Client: The target is 4a-hydroxytetrahydrobiopterin dehydratase from Saccharomycetaceae.

Target sequence: MFNKIVKSEAERVSAADLQKALKQLKGWTHDNSRLVREVAFKDYQLTWAFLTQVAMRSHLWGHHPLITTSYTSVRLELQTHDLEMSPGVSNIDVKLAKQIEKYISQHQ

Starting minibinder: DEEEEAIDELIDRLGEIFKELLEEAEEVESPEELKDLLQRYFNRVVAEIKKFNLKKFIAEEFAEHFARLLKAQFGVDIEIEEADEYNIKFKVNQ

Predicted complex (target, then binder):
Amino acid sequence: MFNKIVKSEAERVSAADLQKALKQLKGWTHDNSRLVREVAFKDYQLTWAFLTQVAMRSHLWGHHPLITTSYTSVRLELQTHDLEMSPGVSNIDVKLAKQIEKYISQHQ
Amino acid sequence: DEEEEAIDELIDRLGEIFKELLEEAEEVESPEELKDLLQRYFNRVVAEIKKFNLKKFIAEEFAEHFARLLKAQFGVDIEIEEADEYNIKFKVNQ
Repeated sequence: MFNKIVKSEAERVSAADLQKALKQLKGWTHDNSRLVREVAFKDYQLTWAFLTQVAMRSHLWGHHPLITTSYTSVRLELQTHDLEMSPGVSNIDVKLAKQIEKYISQHQ
Repeated sequence: DEEEEAIDELIDRLGEIFKELLEEAEEVESPEELKDLLQRYFNRVVAEIKKFNLKKFIAEEFAEHFARLLKAQFGVDIEIEEADEYNIKFKVNQ
């Protein structure tokens, strides 16, 4: 796939930088080497406006969250698998989390 | 840059379009009405993509991914037959 919109070299985020990011990403937690966000929307239509935005951004950046959705509830888990040693949270996970927060705010 | 801003705006517009589609879909009472609705809305998706003069690969990726979301939601195939920065042709299948 020749997607040239954004290509980022993923780098593991240090423990210090991760804590700094979490202070700015209210509602996100670090669990099992993942960034996790749970959110609910007012209705099904707003939920899918949000999910459409996430799907499009994730595809263009070539980086996909694990999305679990039921009706108006969504759980997102962000992790990078191609890191040295083991999967974990990378700079692109933090970048995507910030973008996802923008989409959340547009529909709350 | 200007292309990234256009991409952000297009993503926001596609989210709005999907929401509006779901709202209208609540009034659909037949498979024929659903097909007509999806045809109209995918024409809108194509029109929005074309407004931004995106590179061919980007425009095609948006159209294909939106079609996949519609398949997941409604079980209806939208086949992208031809795509470039000025022209996206598609077919709605049952």

Consultant: Every structure and outcome here is a computed prediction, untested by experiment.

Client: What happens with H65D and A72I in the binder?

Consultant: The pair is computed to be favorable and becomes the current lead. In the binder's third helix, His65 lies against target Ala55, Met56 and His59, hydrogen bonding to the Ala55 backbone. Asp65 gives up Ala55 but hydrogen bonds to His59, a role binder Glu61 loses. Binder Ile72 grazes target Trp48. A carboxylate plausibly suits the histidine, though either substitution could be responsible.

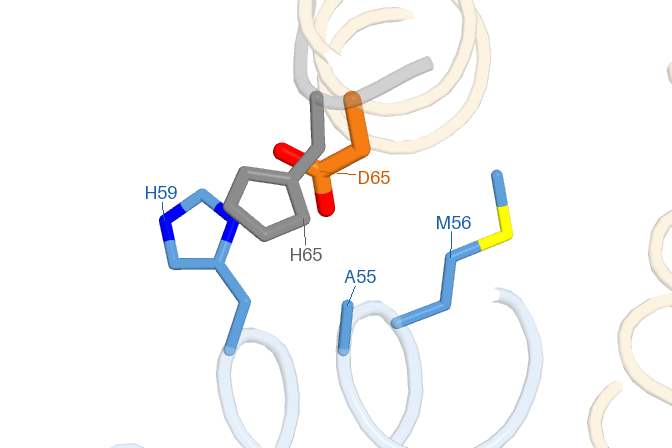
H65D beside target Ala55, Met56 and His59, with the old side chain gray, the new one orange and target residues blue. In every panel, a dashed line is a polar contact in that particular model; the description keeps to bonds found in a majority of the models.

Client: On that lead, what about D12N, K19N, E26Q and F62S?

Consultant: They are computed to be strongly unfavorable, with no reliable pose. In the lead, binder Asp12 hydrogen bonds to target Gln53 and Gln106, binder Lys19 and Glu26 meet target Gln45, and binder Phe62 covers target Met56. Trading that aromatic ring for a small, polar serine may be costly, but the effects cannot be separated.

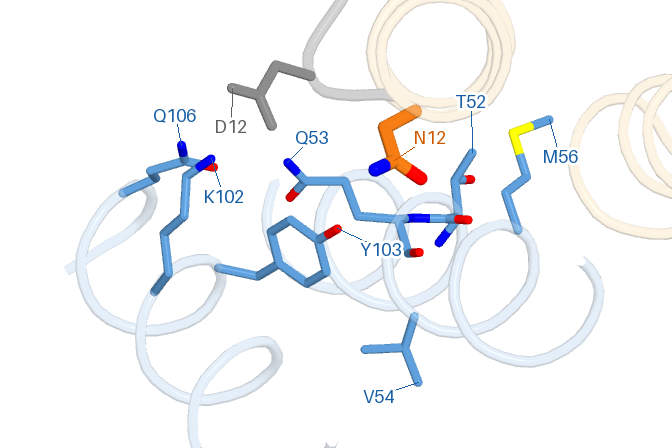
D12N laid onto the earlier pose, near target Gln53, Lys102 and Gln106.

Client: And I11Q, D12R, L14I and I58Y?

Consultant: This variant is computed to be unfavorable. Binder Ile11, in the first helix, nestles among target Gln53, Met56, Arg57 and Tyr103. Glutamine gains a hydrogen bond to Arg57 but leaves Gln53 and Tyr103, while binder Arg12 loses the aspartate's hydrogen bonds. Binder Ile14 still meets target Met56, and Tyr58 rests on target Leu60. The new contacts apparently fail to repay the losses.

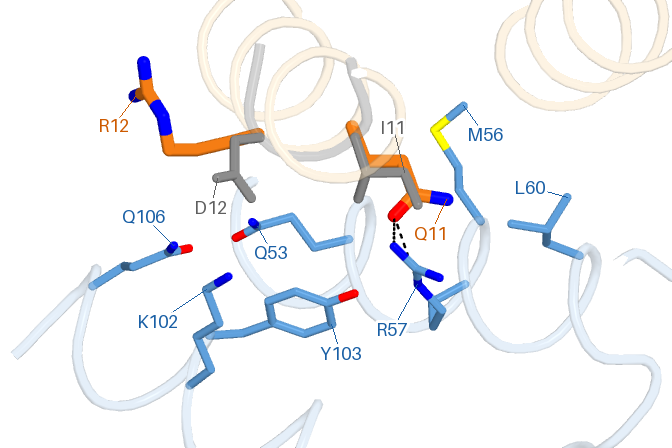
I11Q and D12R near target Gln53, Met56, Arg57, Tyr103 and Gln106.

Client: Suppose the substitutions are just D12T and L14I.

Consultant: That is computed to be highly unfavorable. Binder Thr12 keeps the hydrogen bond to target Gln106 but loses the one to Gln53, and binder Ile14 stays on target Met56. Binder Leu22 again slips off target Tyr44, as in the previous variant. Both new residues branch at the beta carbon, which may sit poorly in this helix.

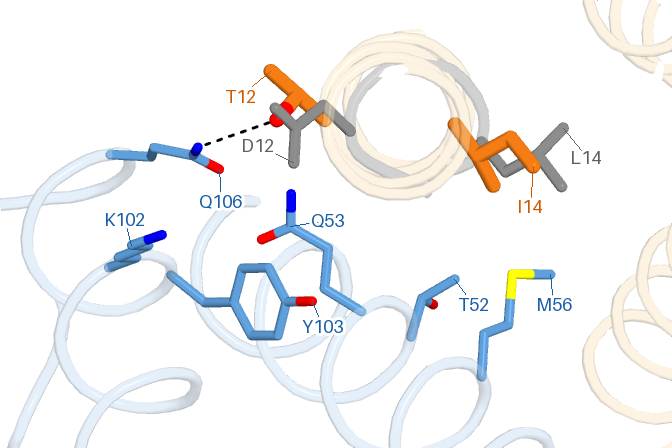
D12T and L14I with target Gln53, Met56 and Gln106.

Client: How do F18M, S30T, K55R and Y86P fare?

Consultant: They are computed to be favorable, so this becomes the current lead. Binder Phe18 touches target Trp48 and Thr52, whereas Met18 keeps only Trp48. A flexible methionine may fit better beside the tryptophan. The other substitutions lie in loops without steady target contact and could act through the binder's fold, so the contacts leave the gain unexplained.

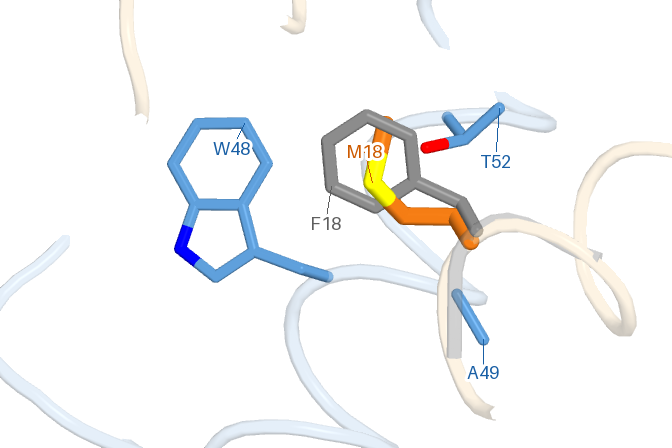
F18M beside target Trp48, Ala49 and Thr52.

Client: What do L14F and R68K do to this lead?

Consultant: They are computed to be neutral, and the lead stands. Binder Phe14 lies on target Met56 as leucine does, suggesting room for a larger hydrophobic group. Binder Arg68 only brushes target His59, and lysine gives up that marginal contact.

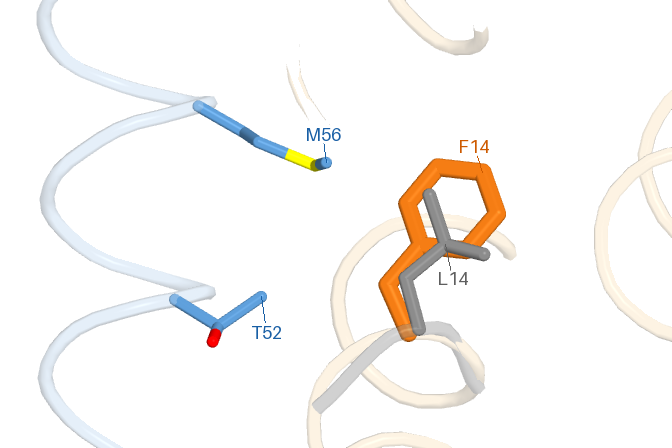
L14F near target Thr52 and Met56.

Client: What about F57E with Q73M?

Consultant: Little change is computed. Binder Met73 loses glutamine's hydrogen bond to target Tyr44 but still lies against Tyr44 and Trp48, so covering those rings may matter more than the bond. Binder Glu57 picks up target Phe2, which the original phenylalanine does not steadily touch.

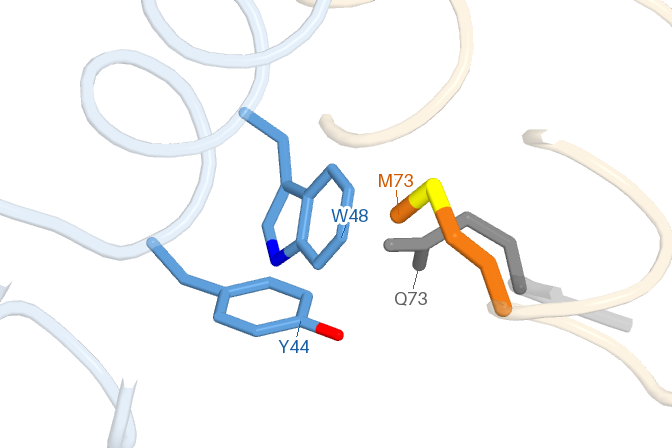
Q73M against target Tyr44 and Trp48.

Client: And E26A with F57S?

Consultant: This pair is also computed to be neutral. Binder Ala26 cannot make glutamate's hydrogen bond to target Gln45, and binder position 57 has no steady target contact before or after. The bond looks dispensable, perhaps because water competes for such polar groups.

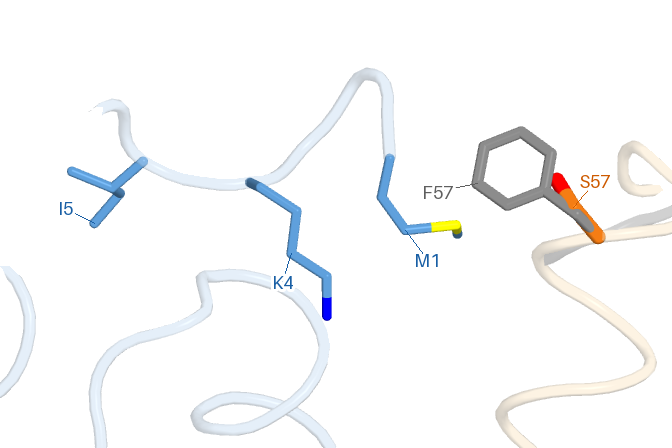
F57S near target Met1, Lys4 and Ile5.

Client: How about E4L, I7P, L22F and E61K?

Consultant: The result is computed to be sharply unfavorable. Binder Leu4 trades a salt bridge with target Arg57 for contact with Trp61, and binder Lys61 touches target His59 without glutamate's hydrogen bond. Binder Phe22 retains leucine's partners, target Tyr44, Gln45 and Trp48. Binder Pro7 meets target Leu60, but proline lacks the backbone hydrogen a helix uses and may distort it.

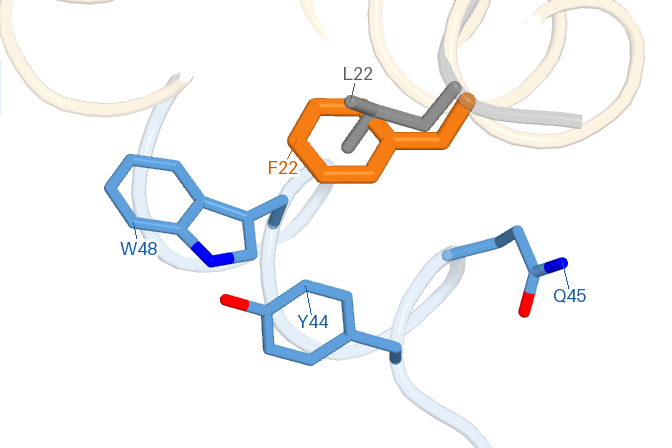
L22F against target Tyr44, Gln45 and Trp48.

Client: What if the binder takes E23Q and E61A?

Consultant: The effect is computed to be negligible. Binder Gln23 rests on target Gln45 just as glutamate does. Binder Ala61 drops the hydrogen bond to target His59 and touches Phe2 instead. Neither charge seems essential, possibly in the latter case because binder Asp65 already engages His59.

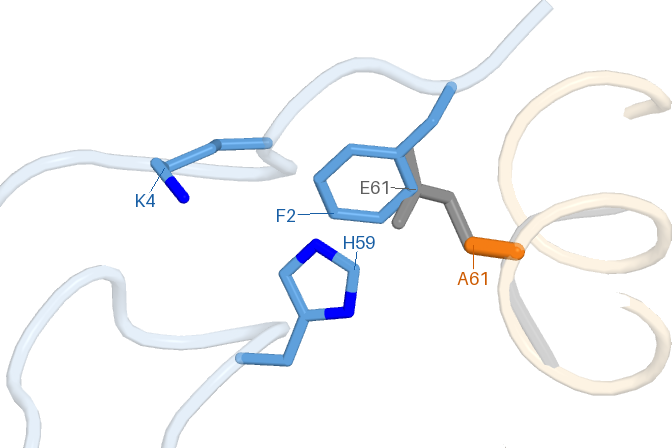
E61A near target Phe2, Lys4 and His59.

Client: What comes of I7A, D8F, L22A and Q73E?

Consultant: They are computed to be very unfavorable, and no dependable pose emerges. Binder Phe8 cannot replace aspartate's salt bridge with target Arg57. Alanine removes most of binder Leu22, which covers target Tyr44 and Trp48 alongside binder Gln73, and also trims binder Ile7 near target Leu60. Weakening both ends of the interface may be too much.

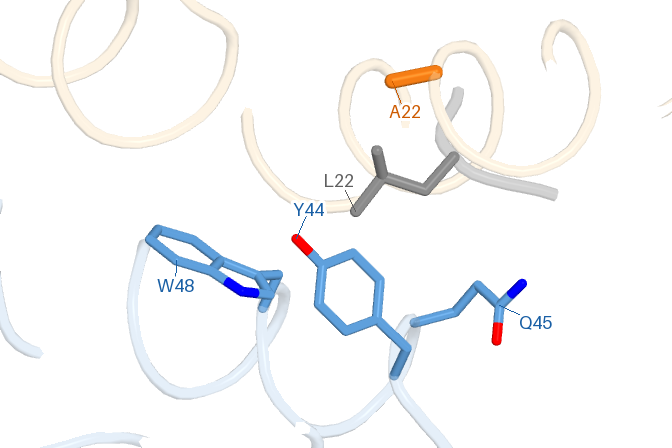
L22A laid onto the earlier pose, beside target Tyr44, Gln45 and Trp48.

Client: And D12N, G15A, F57K and D65E?

Consultant: Together they are computed to be neutral. Binder Asn12 keeps the hydrogen bond to target Gln53 but loses Gln106 and the lead's salt bridge with Lys102. Binder Ala15 settles against target Ala49 and Gln53, which glycine only skims. Binder Glu65 reaches target Ala55 but no longer hydrogen bonds to His59, while binder Lys57 makes no steady contact. Gains and losses may cancel.

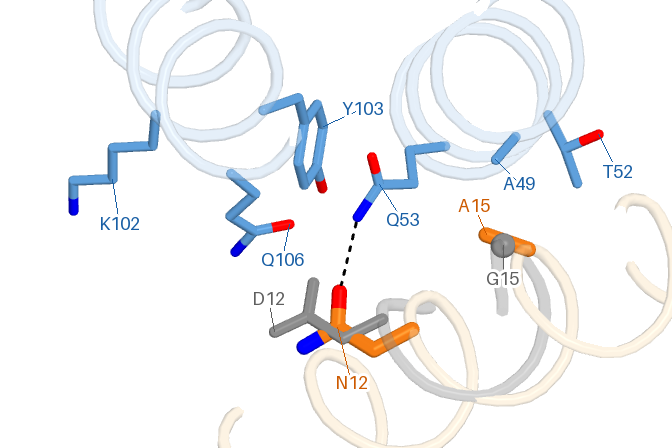
D12N and G15A near target Ala49, Gln53, Lys102 and Gln106.

Client: What about G15N, L22V, F57E and F66L?

Consultant: This set is computed to be heavily unfavorable, with no trustworthy pose. Asparagine may crowd the spot where binder Gly15 faces target Ala49, Thr52 and Gln53. Binder Val22 and Leu66 offer less hydrophobic surface toward target Trp48 and Met56, respectively. F57E is a less likely cause, since it also appears in a neutral variant.

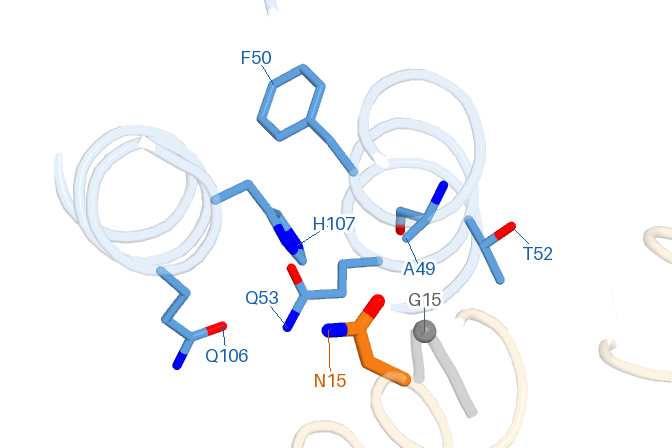
G15N near target Ala49, Thr52 and Gln53.

Client: How does the lead respond to E4D, I7V, D12K and L69Y?

Consultant: The combination is computed to be markedly unfavorable. The shorter binder Asp4 loses the salt bridge with target Arg57, and binder Lys12 forfeits aspartate's polar bonds while bringing positive charge near target Lys102. Binder Val7 remains peripheral. Binder Tyr69 adds a hydrogen bond to target Thr52, but binder Ile11 leaves target Met56 and binder Leu22 leaves target Tyr44, so the larger ring may be shifting the fit.

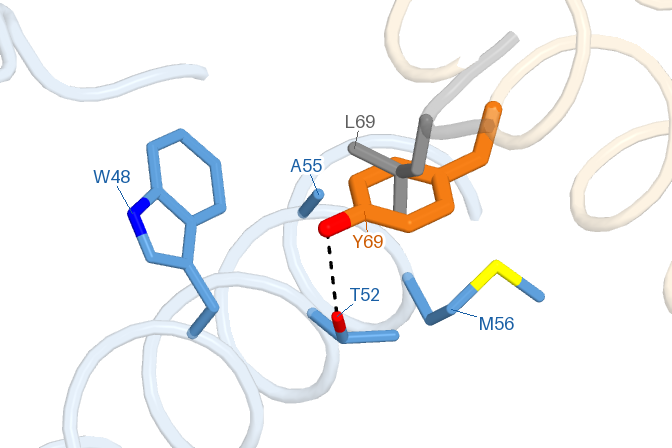
L69Y among target Trp48, Thr52, Ala55 and Met56.

Client: What about M18F, E23K, R55K and D65H?

Consultant: They are computed to be unfavorable by a wide margin. Apart from E23K, these restore starting residues. Binder Phe18 regains target Thr52, and binder His65 recovers the Ala55 backbone bond on the target but loses the His59 bond. Binder Lys23 and Lys55 only graze target Gln45 and Met1, respectively. This fits the earlier gains without isolating their source, and shows that added contacts need not help.

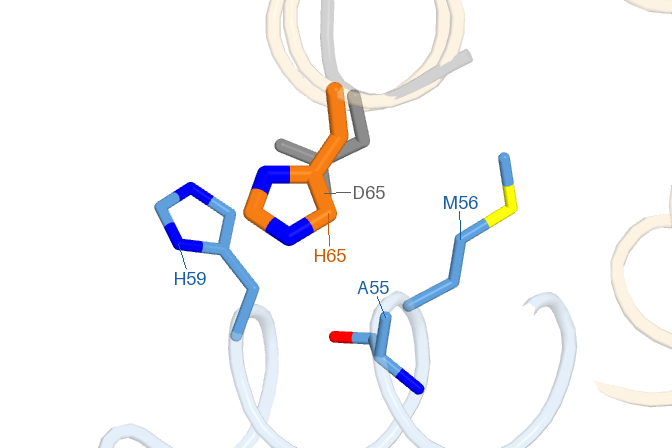
D65H beside target Ala55, Met56 and His59.

Client: And D8P with R55E?

Consultant: The pair is computed to be strongly unfavorable. Binder Pro8 loses aspartate's salt bridge with target Arg57. The bridges from binder Glu4 to target Arg57 and binder Asp12 to target Lys102 vanish too, suggesting that proline disturbs the first helix. Binder Glu55 has no steady target contact, though its charge reversal could contribute.

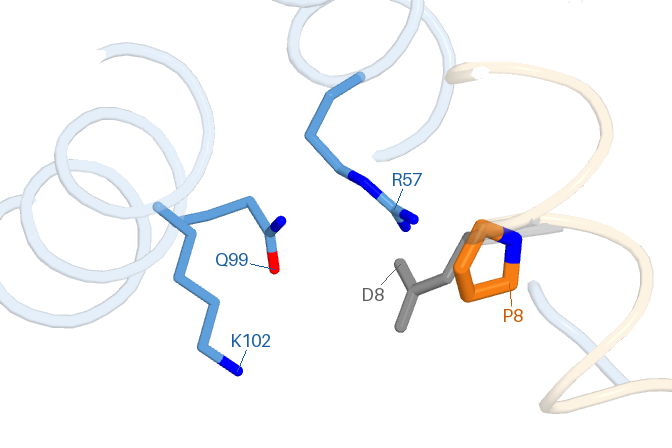
D8P near target Arg57, Gln99 and Lys102.

Client: What do I7N and G15Q give?

Consultant: A large unfavorable change is computed. Binder Gln15 reaches target Ala49, Gln53 and His107, but binder Asp12 loses its bonds to target Gln53 and Lys102. Binder Asn7 touches target Phe2 instead of skimming Arg57 and Leu60. Since Ala15 appears in a neutral variant, glutamine may simply be too bulky, although losing the isoleucine could matter as much.

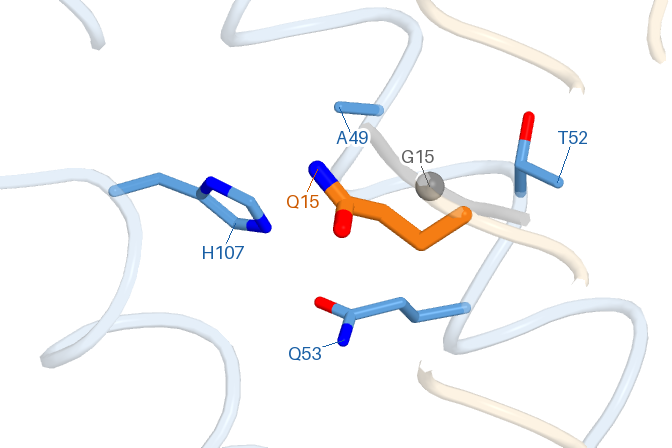
G15Q near target Ala49, Thr52, Gln53 and His107.

Client: How about E4R, I7M, F66L and Q73E?

Consultant: These are computed to be deeply unfavorable. Binder Arg4 loses the salt bridge with target Arg57, presumably because like charges repel. Binder Met7 meets target Leu60, and binder Leu66 still touches target Met56, with a smaller side chain. Binder Glu73 keeps the hydrogen bond to target Tyr44 but leaves Trp48. No single cause stands out.

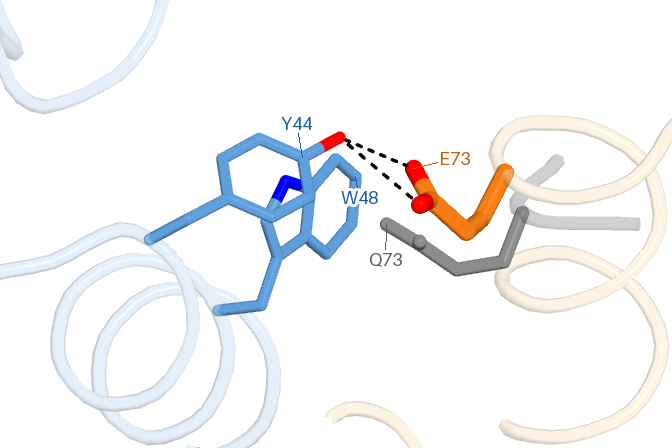
Q73E beside target Tyr44 and Trp48.

Client: And G15A, N53P, D65E and Q73E?

Consultant: This variant is computed to be about level with the lead, which stays. Binder Ala15 again meets target Ala49 and Gln53, and binder Glu65 exchanges the hydrogen bond with target His59 for contact with Ala55. Binder Pro53 sits in a loop without steady target contact. Here binder Glu73 keeps both target Tyr44 and Trp48, so Q73E alone is unlikely to explain the earlier setbacks.

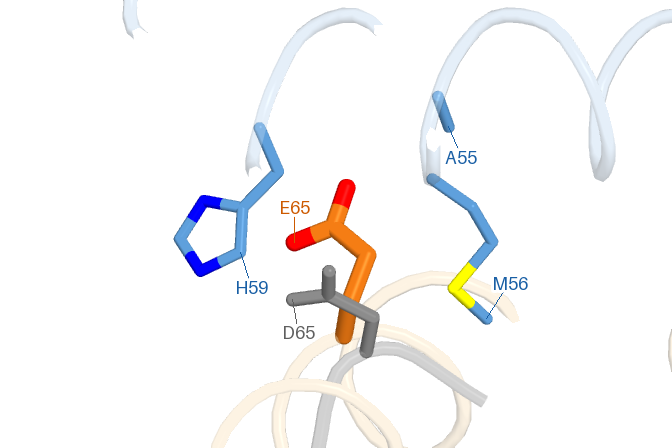
D65E beside target Ala55, Met56 and His59.

Client: Which design is best overall?

Consultant: It is the lead carrying H65D, A72I, F18M, S30T, K55R and Y86P. It is computed to be far more favorable than the start, with a confidently predicted interface.

Its sequence is: DEEEEAIDELIDRLGEIMKELLEEAEEVETPEELKDLLQRYFNRVVAEIKKFNLRKFIAEEFAEDFARLLKIQFGVDIEIEEADEPNIKFKVNQ

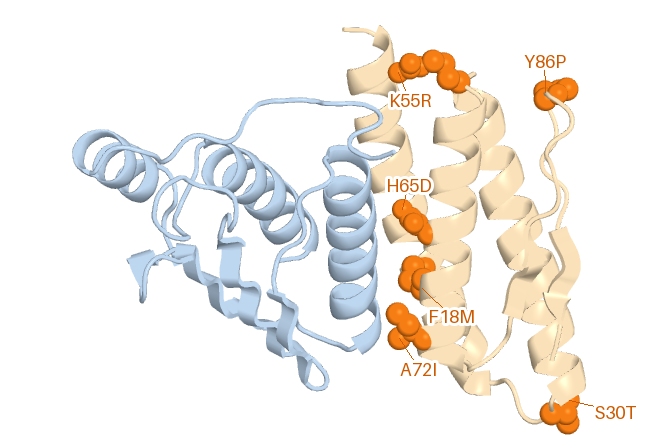
The whole final complex, with the target pale blue, the binder pale orange and side chains that differ from the start as orange spheres.

Client: What does this target want from a binder?

Consultant: The predictions favor hydrophobic cover from the binder's first and third helices. Binder Ile11, Leu14, Phe62 and Phe66 gather around target Met56, with phenylalanine also tolerated at 14. Binder Met18 and Leu22 cover target Trp48, Leu69 meets target Thr52, and binder position 73 accepts glutamine, methionine or glutamate against target Tyr44.

They also favor acidic residues at binder positions 4 and 8, facing target Arg57, and at 65, facing target His59. Aspartate suits binder position 12, near target Gln53, Lys102 and Gln106, although asparagine can be accommodated. Binder position 15 appears to need glycine or alanine, while 23, 26, 57 and 61 allow some variety.

The predictions argue against proline within the first helix, positive charge at binder positions 4 or 12, and smaller side chains at 22, 62 or 66. Every variant replacing binder Ile7 also fares badly, despite its slight target contact. Because the substitutions come in groups, each preference for a single position remains an inference.